Fitting a helical minibinder to a bacterial GH39 protein

A tryptophan sat in a loop at one end of the binding site, its broad ring flanked by an acidic neighbor. From there the site ran across a helical surface to a cluster of aromatic side chains. The target was a bacterial protein of CAZy family GH39, possibly just one domain of it, and the binder was an 85-residue design with two helices.

The target sequence was: MAAHVYLSPYYFSKLFKKYQGIGFNAWVNHQRMVSAKELLCHSDWSIASIARNLGFSQTSYFCKVFRQAYQVTPQAYRQQINARSQTEPF

The starting binder was: MSEEEEEGEEAAEAAARVLLMMLARLRMLENMIEFAREEIEDSRRSGDERSYRQNVYLYRRLARRRRRLLRRIRRFLAAVEEASQ

Co-folded model of the target and the binder:
Amino acid sequence: MAAHVYLSPYYFSKLFKKYQGIGFNAWVNHQRMVSAKELLCHSDWSIASIARNLGFSQTSYFCKVFRQAYQVTPQAYRQQINARSQTEPF
Amino acid sequence: MSEEEEEGEEAAEAAARVLLMMLARLRMLENMIEFAREEIEDSRRSGDERSYRQNVYLYRRLARRRRRLLRRIRRFLAAVEEASQ
Repeated sequence: MAAHVYLSPYYFSKLFKKYQGIGFNAWVNHQRMVSAKELLCHSDWSIASIARNLGFSQTSYFCKVFRQAYQVTPQAYRQQINARSQTEPF
Repeated sequence: MSEEEEEGEEAAEAAARVLLMMLARLRMLENMIEFAREEIEDSRRSGDERSYRQNVYLYRRLARRRRRLLRRIRRFLAAVEEASQ
């Protein structure tokens, strides 16, 4: 009855080590930034809470990476979204 | 090493990379879902109706994404298993 995922532990570990290079880490950081935009848009979570949830130990570093990716700070991004909502679309 | 063995190894590495990406995304979703559950409970206890509704909406969105991703992972693993026969 139990569903079993068959993965060779040695093979998985070998490829995980190999794929922990620049390409995989860059992809993970990109996914963190995509998730950050969603949380800024659809939640009232603090910038610090968002950063911690996405795996950043320093809020300032999160803000730096976010600004590098999107050319705005997380706070400014959220303000822009809130300003667009002021017309109260239904 | 033969050309066929090299192609097979490259295909297996590509499959492993896709799986690792899906698992990393799943972990991110689960972390966000857990925090949203905590915010729902906190806002319920404090009577903050706006925060409550916002976090319930977010929770539902994240939960749907997690279910879809789990189906994709299951289908991907099934395809890998079939190809190894």

Every structure and effect described here came from computational prediction, and real binding may differ.

That loop tryptophan was the target's Trp45. At the start, the binder's first helix ran from the aromatic cluster, around target Phe12, Phe16 and Phe24, to Trp45, while its second helix met the loop and target Glu38. Each candidate was made from the running best and compared with it. All substitutions were in the binder.

The first candidate combined A24I and R25Q, and came out behind in the prediction. In the middle of the first helix, Ile24 settled against target Phe24 and Trp27, which alanine had only grazed. Gln25 kept a faint contact with target Gln31, and binder Asn31 lost its backbone hydrogen bond with target Asn53. Neither substitution could be blamed separately.

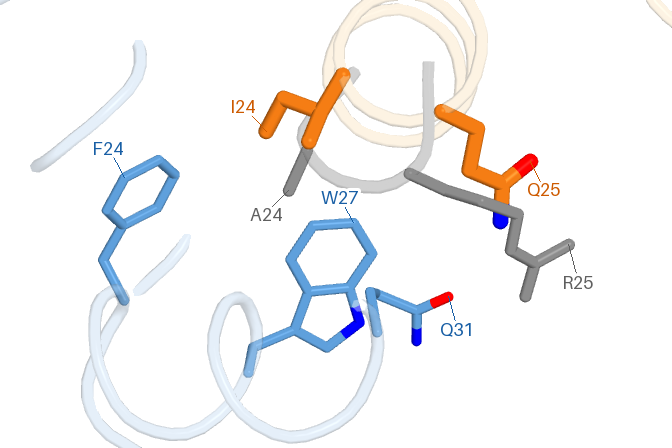
A24I and R25Q near target Phe24, Trp27 and Gln31, with old side chains in gray, new ones in orange and target residues in blue. These views use one predicted model apiece and draw its polar contacts as dashes; the text follows the consensus of the predictions, so the two can differ.

With R25S alone, predicted affinity fell. Arg25 had only brushed target Trp27 and Gln31, and serine actually packed against Trp27. But the binder shifted, and its Leu20 left target Phe12 and Phe16. The arginine may have mattered more for the placement of the helix than its light contacts suggested.

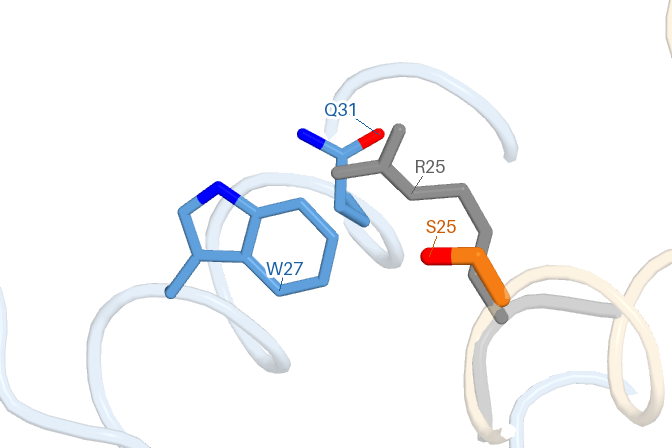
R25S beside target Trp27 and Gln31, with the old binder laid onto the new pose.

N31T was predicted to destabilize the complex severely. Binder Asn31 had made the backbone hydrogen bond with target Asn53, and with threonine no reliable binding arrangement emerged. Threonine branches close to the backbone, which may have disturbed the local helix geometry.

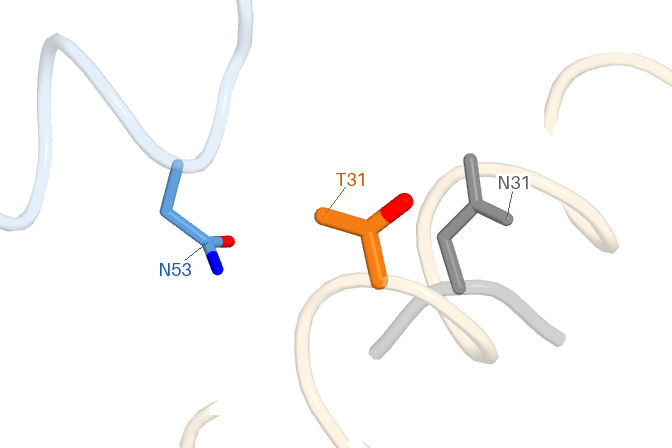
N31T near target Asn53.

Pairing M32H with L58Q brought a large predicted loss. Met32, on the first helix, had rested on target Ser35 and Leu39, and Leu58, on the second, on Leu39 and Trp45. The model could not place this candidate with confidence. Making both residues more polar plausibly spoiled their shared hydrophobic patch.

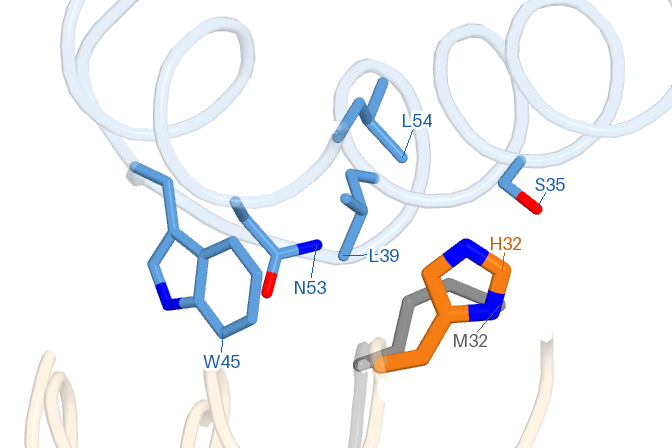
M32H among target Ser35, Leu39, Trp45, Asn53 and Leu54.

F35G left predicted affinity about level. The binder's phenyl ring had lain against target Trp45 and Ser49, whereas glycine only skimmed Trp45 and Asn53. Farther along, binder Arg17 gained a hydrogen bond to target Tyr19, which may have offset the loss. The starting design remained the running best.

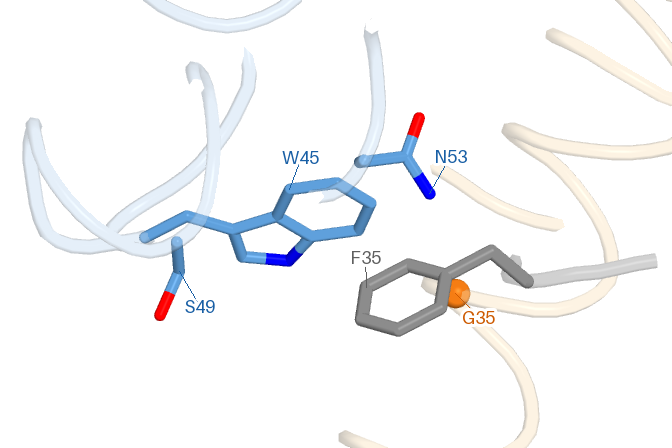
F35G near target Trp45, Ser49 and Asn53.

F35A, at the same position, came out far behind in the prediction. It removed the same ring from Trp45 and Ser49, but this time the binder's placement became uncertain. The contacts did not explain why alanine fared so much worse than glycine, so no simple rule about size followed.

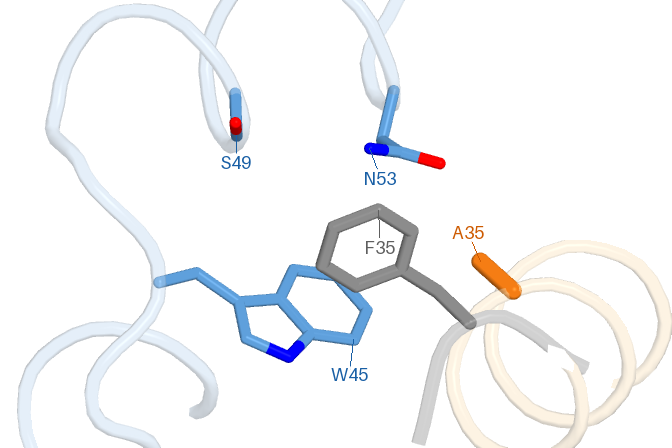
F35A near target Trp45, Ser49 and Asn53.

The candidate carrying E13L and N55Y was expected to be a much weaker binder. Glu13, early in the first helix, had leaned on target Tyr19, while Asn55, on the second, had hydrogen-bonded to target Asp44 and Trp45. With polar residues replaced at both ends of the interface, no dependable pose remained to show which mattered more.

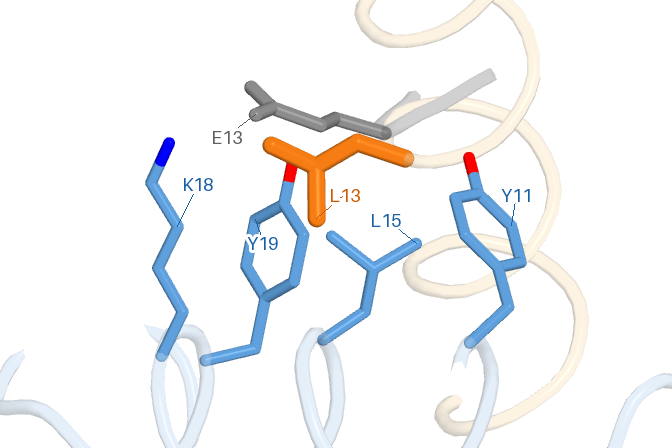
E13L near target Tyr11, Leu15, Lys18 and Tyr19, with the variant laid onto the earlier pose.

Predicted affinity fell steeply with M21Y and M28V. Binder Met21 had fitted against target Phe24 and Trp27, and Met28 against Val28 and Gln31. The new complex could not be modelled confidently. A rigid ring and a short branched side chain may have been poor stand-ins for flexible methionines.

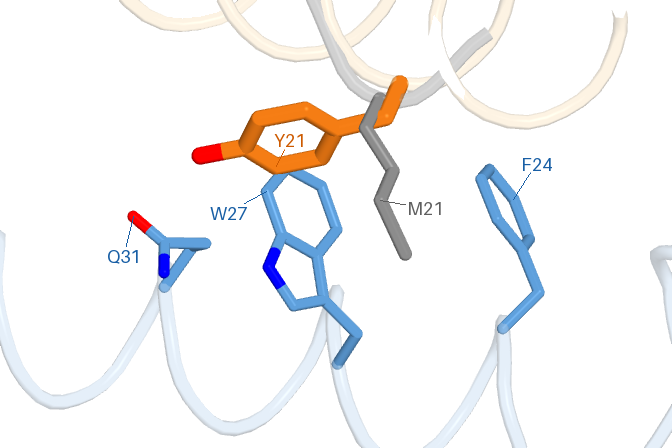
M21Y near target Phe24, Trp27 and Gln31, with the variant laid onto the earlier pose.

L20A together with R25Q gave a predicted loss. Binder Leu20 had nestled among target Phe12, Leu15, Phe16 and Phe24, but alanine scarcely reached Phe24. Gln25 stayed at the margin of Trp27 and Gln31, and the binder moved. Lost hydrophobic packing was a likely contributor, although the accompanying substitution left that unproven.

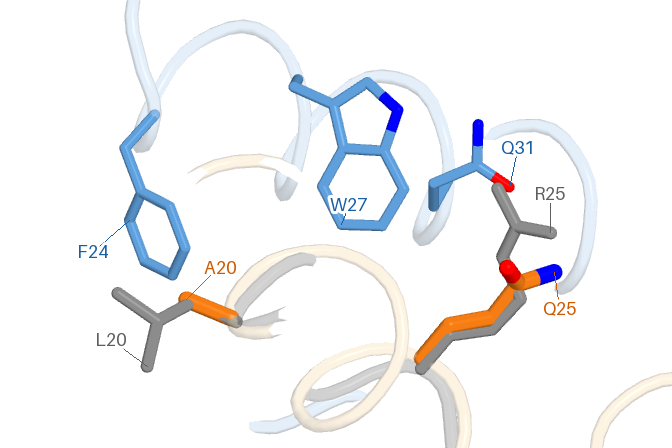
L20A and R25Q near target Phe24, Trp27 and Gln31, with the old binder laid onto the new pose.

R25F was predicted to destabilize the complex greatly. The ring packed on target Gln31 more closely than arginine had, yet the binder shifted and its Leu20 again parted from Phe12 and Phe16. As with serine, a local contact seemed to come at the expense of the fit along the helix.

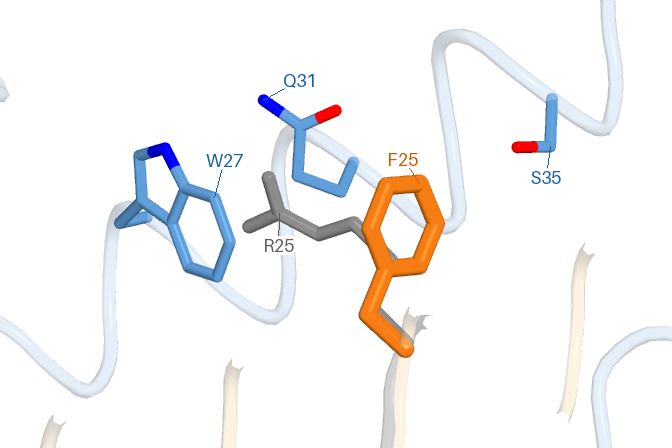
R25F near target Trp27, Gln31 and Ser35, with the old binder laid onto the new pose.

A24I returned alongside R65K, and the pair came out ahead in the prediction. Ile24 again filled space against target Phe24 and Trp27, as suits a larger hydrophobic residue facing aromatic rings. On the second helix, Lys65 gave up arginine's salt bridge to target Glu38. The added packing was the more apparent explanation, but neither substitution was tested alone. Both were carried forward in the new running best.

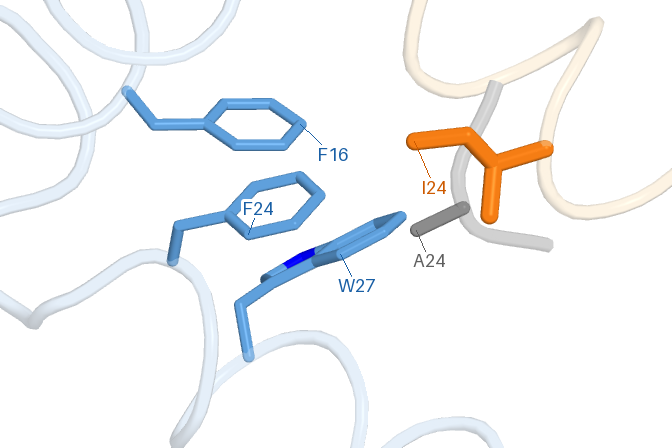
A24I beside target Phe16, Phe24 and Trp27.

With E13V and R25E, predicted affinity fell. In the running best, binder Glu13 lay against target Tyr11 and Leu15 and formed a salt bridge with Lys18, while Arg25 hydrogen-bonded to Ser35. Val13 held no lasting contact, and Glu25 lost the hydrogen bond. The pose changed too, drawing binder Ile24 off Trp27.

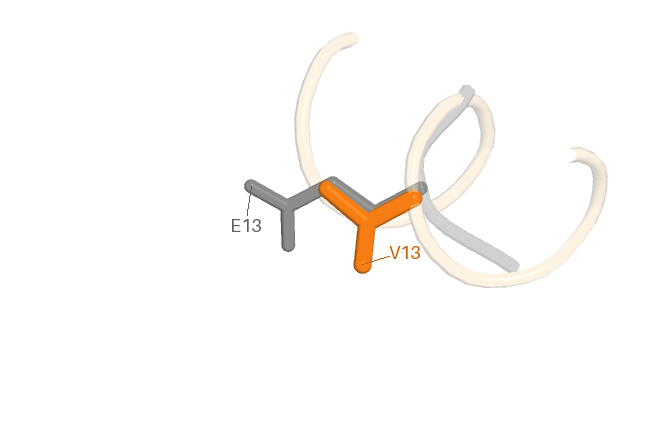
E13V, with the old binder laid onto the new pose and no target residue close enough to draw.

A12R with Q54R produced a predicted gain. Binder Gln54 had hovered at the edge of target His42, Ser43 and Asp44. Arg54 packed along them, hydrogen-bonded to the backbone of Cys41 and formed a salt bridge with Asp44, which binder Arg50 also engaged as the pose shifted. Ala12 had grazed target Val5 and Tyr11, and Arg12 found no steady partner. Positive charge beside the acidic loop probably helped, though it was not isolated. This became the running best.

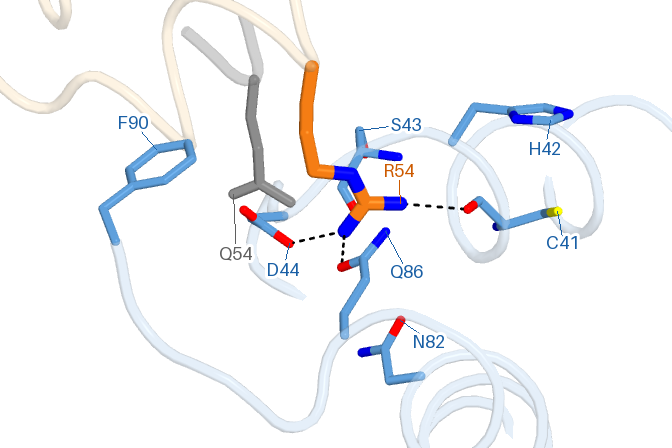
Q54R among target Cys41, His42, Ser43, Asp44, Asn82, Gln86 and Phe90.

The combination of E39P and V80I was expected to bind far more weakly. Pro39, in the first helix, still touched target Trp45 as glutamate had, and position 80, in the second, made no steady target contact either way. However, binder Arg50 lost its salt bridge to Asp44, and Asn55 its hydrogen bond to Trp45. Proline lacks the backbone NH that a helix relies on, so distortion near the loop was a reasonable suspicion.

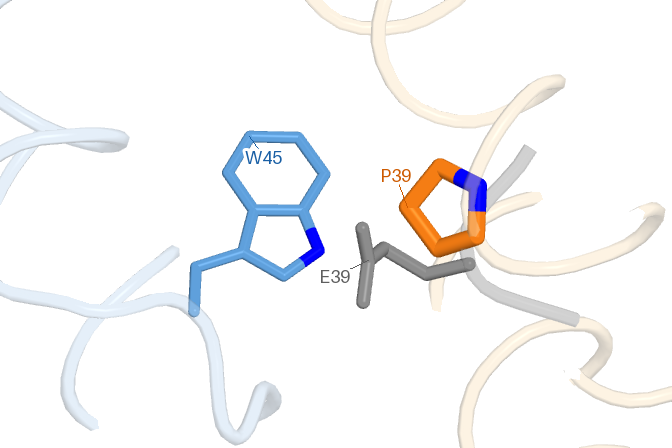
E39P beside target Trp45.

R17I made for a stronger predicted binder. Arg17, on the first helix, had rested on target Tyr19, whereas isoleucine tucked in among Phe12, Leu15, Phe16 and Gln20. The binder repositioned, with its Glu13 hydrogen-bonding to Tyr19 and its Glu10 making a backbone hydrogen bond with the same residue. A compact nonpolar side chain apparently suited this largely hydrophobic pocket better than a long charged one. The substitution joined the running best.

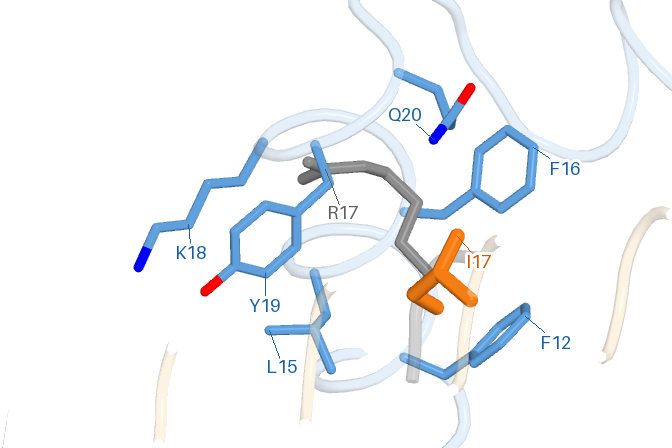
R17I among target Phe12, Leu15, Phe16, Lys18, Tyr19 and Gln20.

A14R and R61K together made no appreciable difference to predicted affinity. Arg14 lay on target Tyr19, as alanine had, although binder Glu10 lost its hydrogen bond there. On the second helix, Lys61 preserved arginine's salt bridge to target Glu38 and hydrogen bond to His42, suggesting that either basic residue could serve. The running best was unchanged.

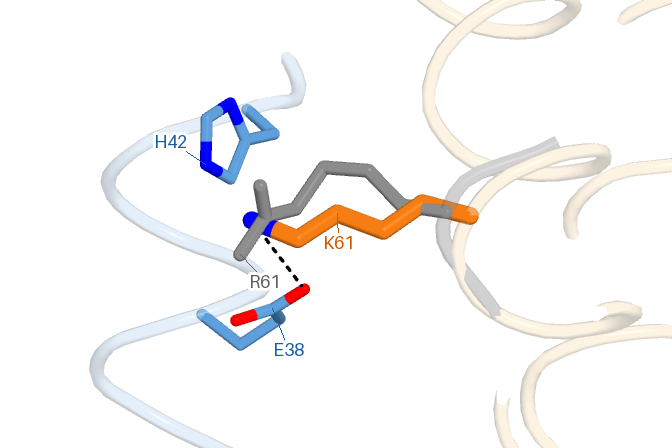
R61K beside target Glu38 and His42.

N55Y, now on its own, came out behind in the prediction. Binder Asn55 had hydrogen-bonded to target Trp45. Tyrosine did so too, while adding hydrogen bonds to Asp44 and packing against Ser43 and Trp45. Elsewhere, though, binder Asn31 lost its bond with target Asn53, Met28 left Arg32, and Phe35 left Ser49. The bulkier residue may have gripped the loop at the cost of the first helix's fit.

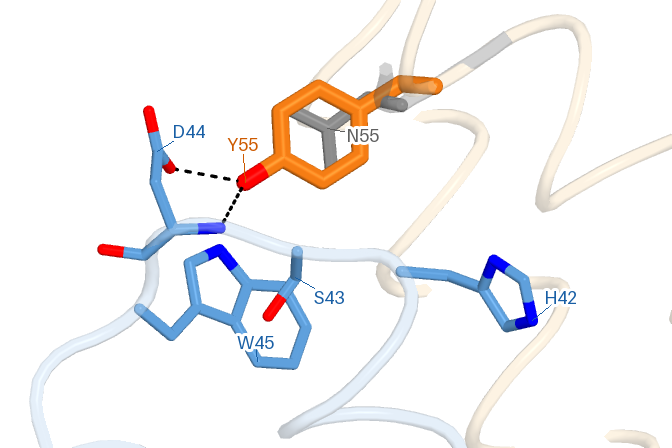
N55Y near target His42, Ser43, Asp44 and Trp45.

M21Q was roughly neutral in the prediction. Glutamine kept the binder methionine's packing against target Phe16, Gln20 and Trp27 and added a hydrogen bond to Gln20. Similar length and flexibility probably preserved the fit, with the new bond perhaps only repaying the cost of burying an amide. It was not carried forward.

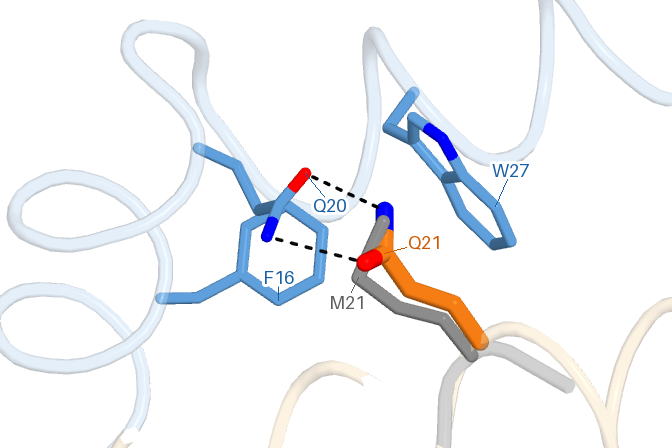
M21Q among target Phe16, Gln20 and Trp27.

I17H with R25E led to a large predicted loss. His17 kept none of isoleucine's steady contacts in the pocket around target Phe12 and Phe16, and Glu25 only brushed Trp27 and Gln31, where arginine had packed. The binder shifted, and its Glu10 and Glu13 lost their hydrogen bonds with Tyr19. Either substitution, or both, could have been responsible.

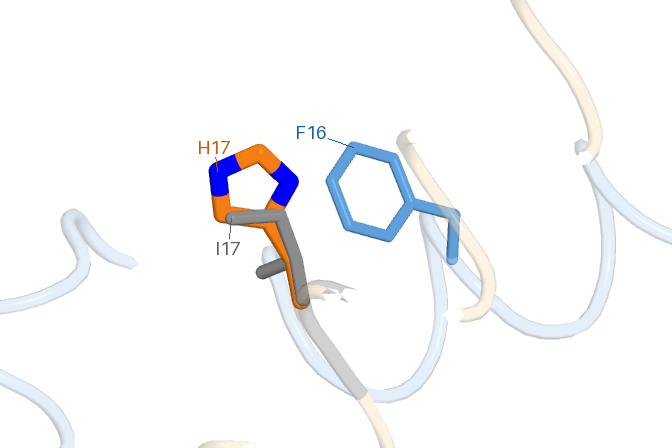
I17H near target Phe16, with the old binder laid onto the new pose.

The best design overall was therefore the R17I candidate, which also carried A12R, A24I, Q54R and R65K. It came out far ahead of the start in the prediction, with a confidently modelled interface.

Its sequence was: MSEEEEEGEEAREAAAIVLLMMLIRLRMLENMIEFAREEIEDSRRSGDERSYRRNVYLYRRLARKRRRLLRRIRRFLAAVEEASQ

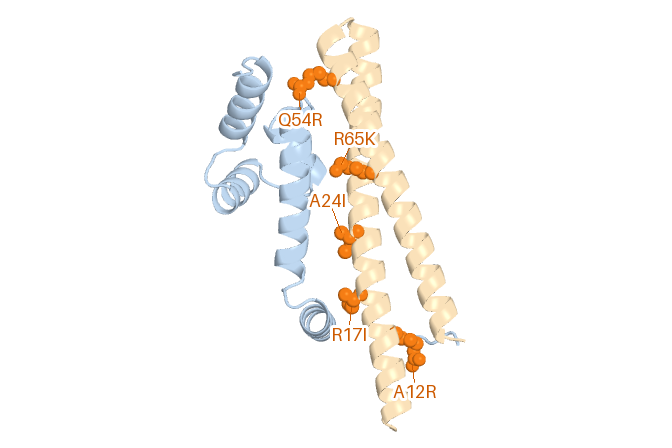
The final complex, with the target in pale blue, the binder in pale orange and side chains that differ from the start as orange spheres.

What the predictions favored against this target was a hydrophobic stripe along the first helix, with polar contacts at either end. Isoleucine at binder position 17 had the most direct support, filling the pocket at target Phe12, Leu15 and Phe16. Leu20 and Ile24 continued the stripe over Phe12, Phe24 and Trp27, and position 21 accepted a flexible methionine or glutamine. Met28 covered target Gln31 and Arg32, Met32 and Leu58 covered Leu39, and Phe35 lay on Trp45, though the need for that ring remained uncertain.

Around the stripe, the favored design placed glutamates at binder positions 10 and 13 toward target Lys18 and Tyr19, arginines at 50 and 54 toward Asp44, and a basic residue at 61 toward Glu38. It kept asparagines at 31 and 55 to hydrogen-bond with target Asn53 and Trp45, and arginine at 25, since every candidate that replaced it fell behind.

The predictions argued against threonine at 31, alanine at 35 and tyrosine at 55. Less directly, from paired substitutions, they argued against proline at 39, histidine at 17, shrinking Leu20 and making positions 32 and 58 polar. Above all, they favored side chains that made their own contacts while leaving the rest of the first helix seated on the target.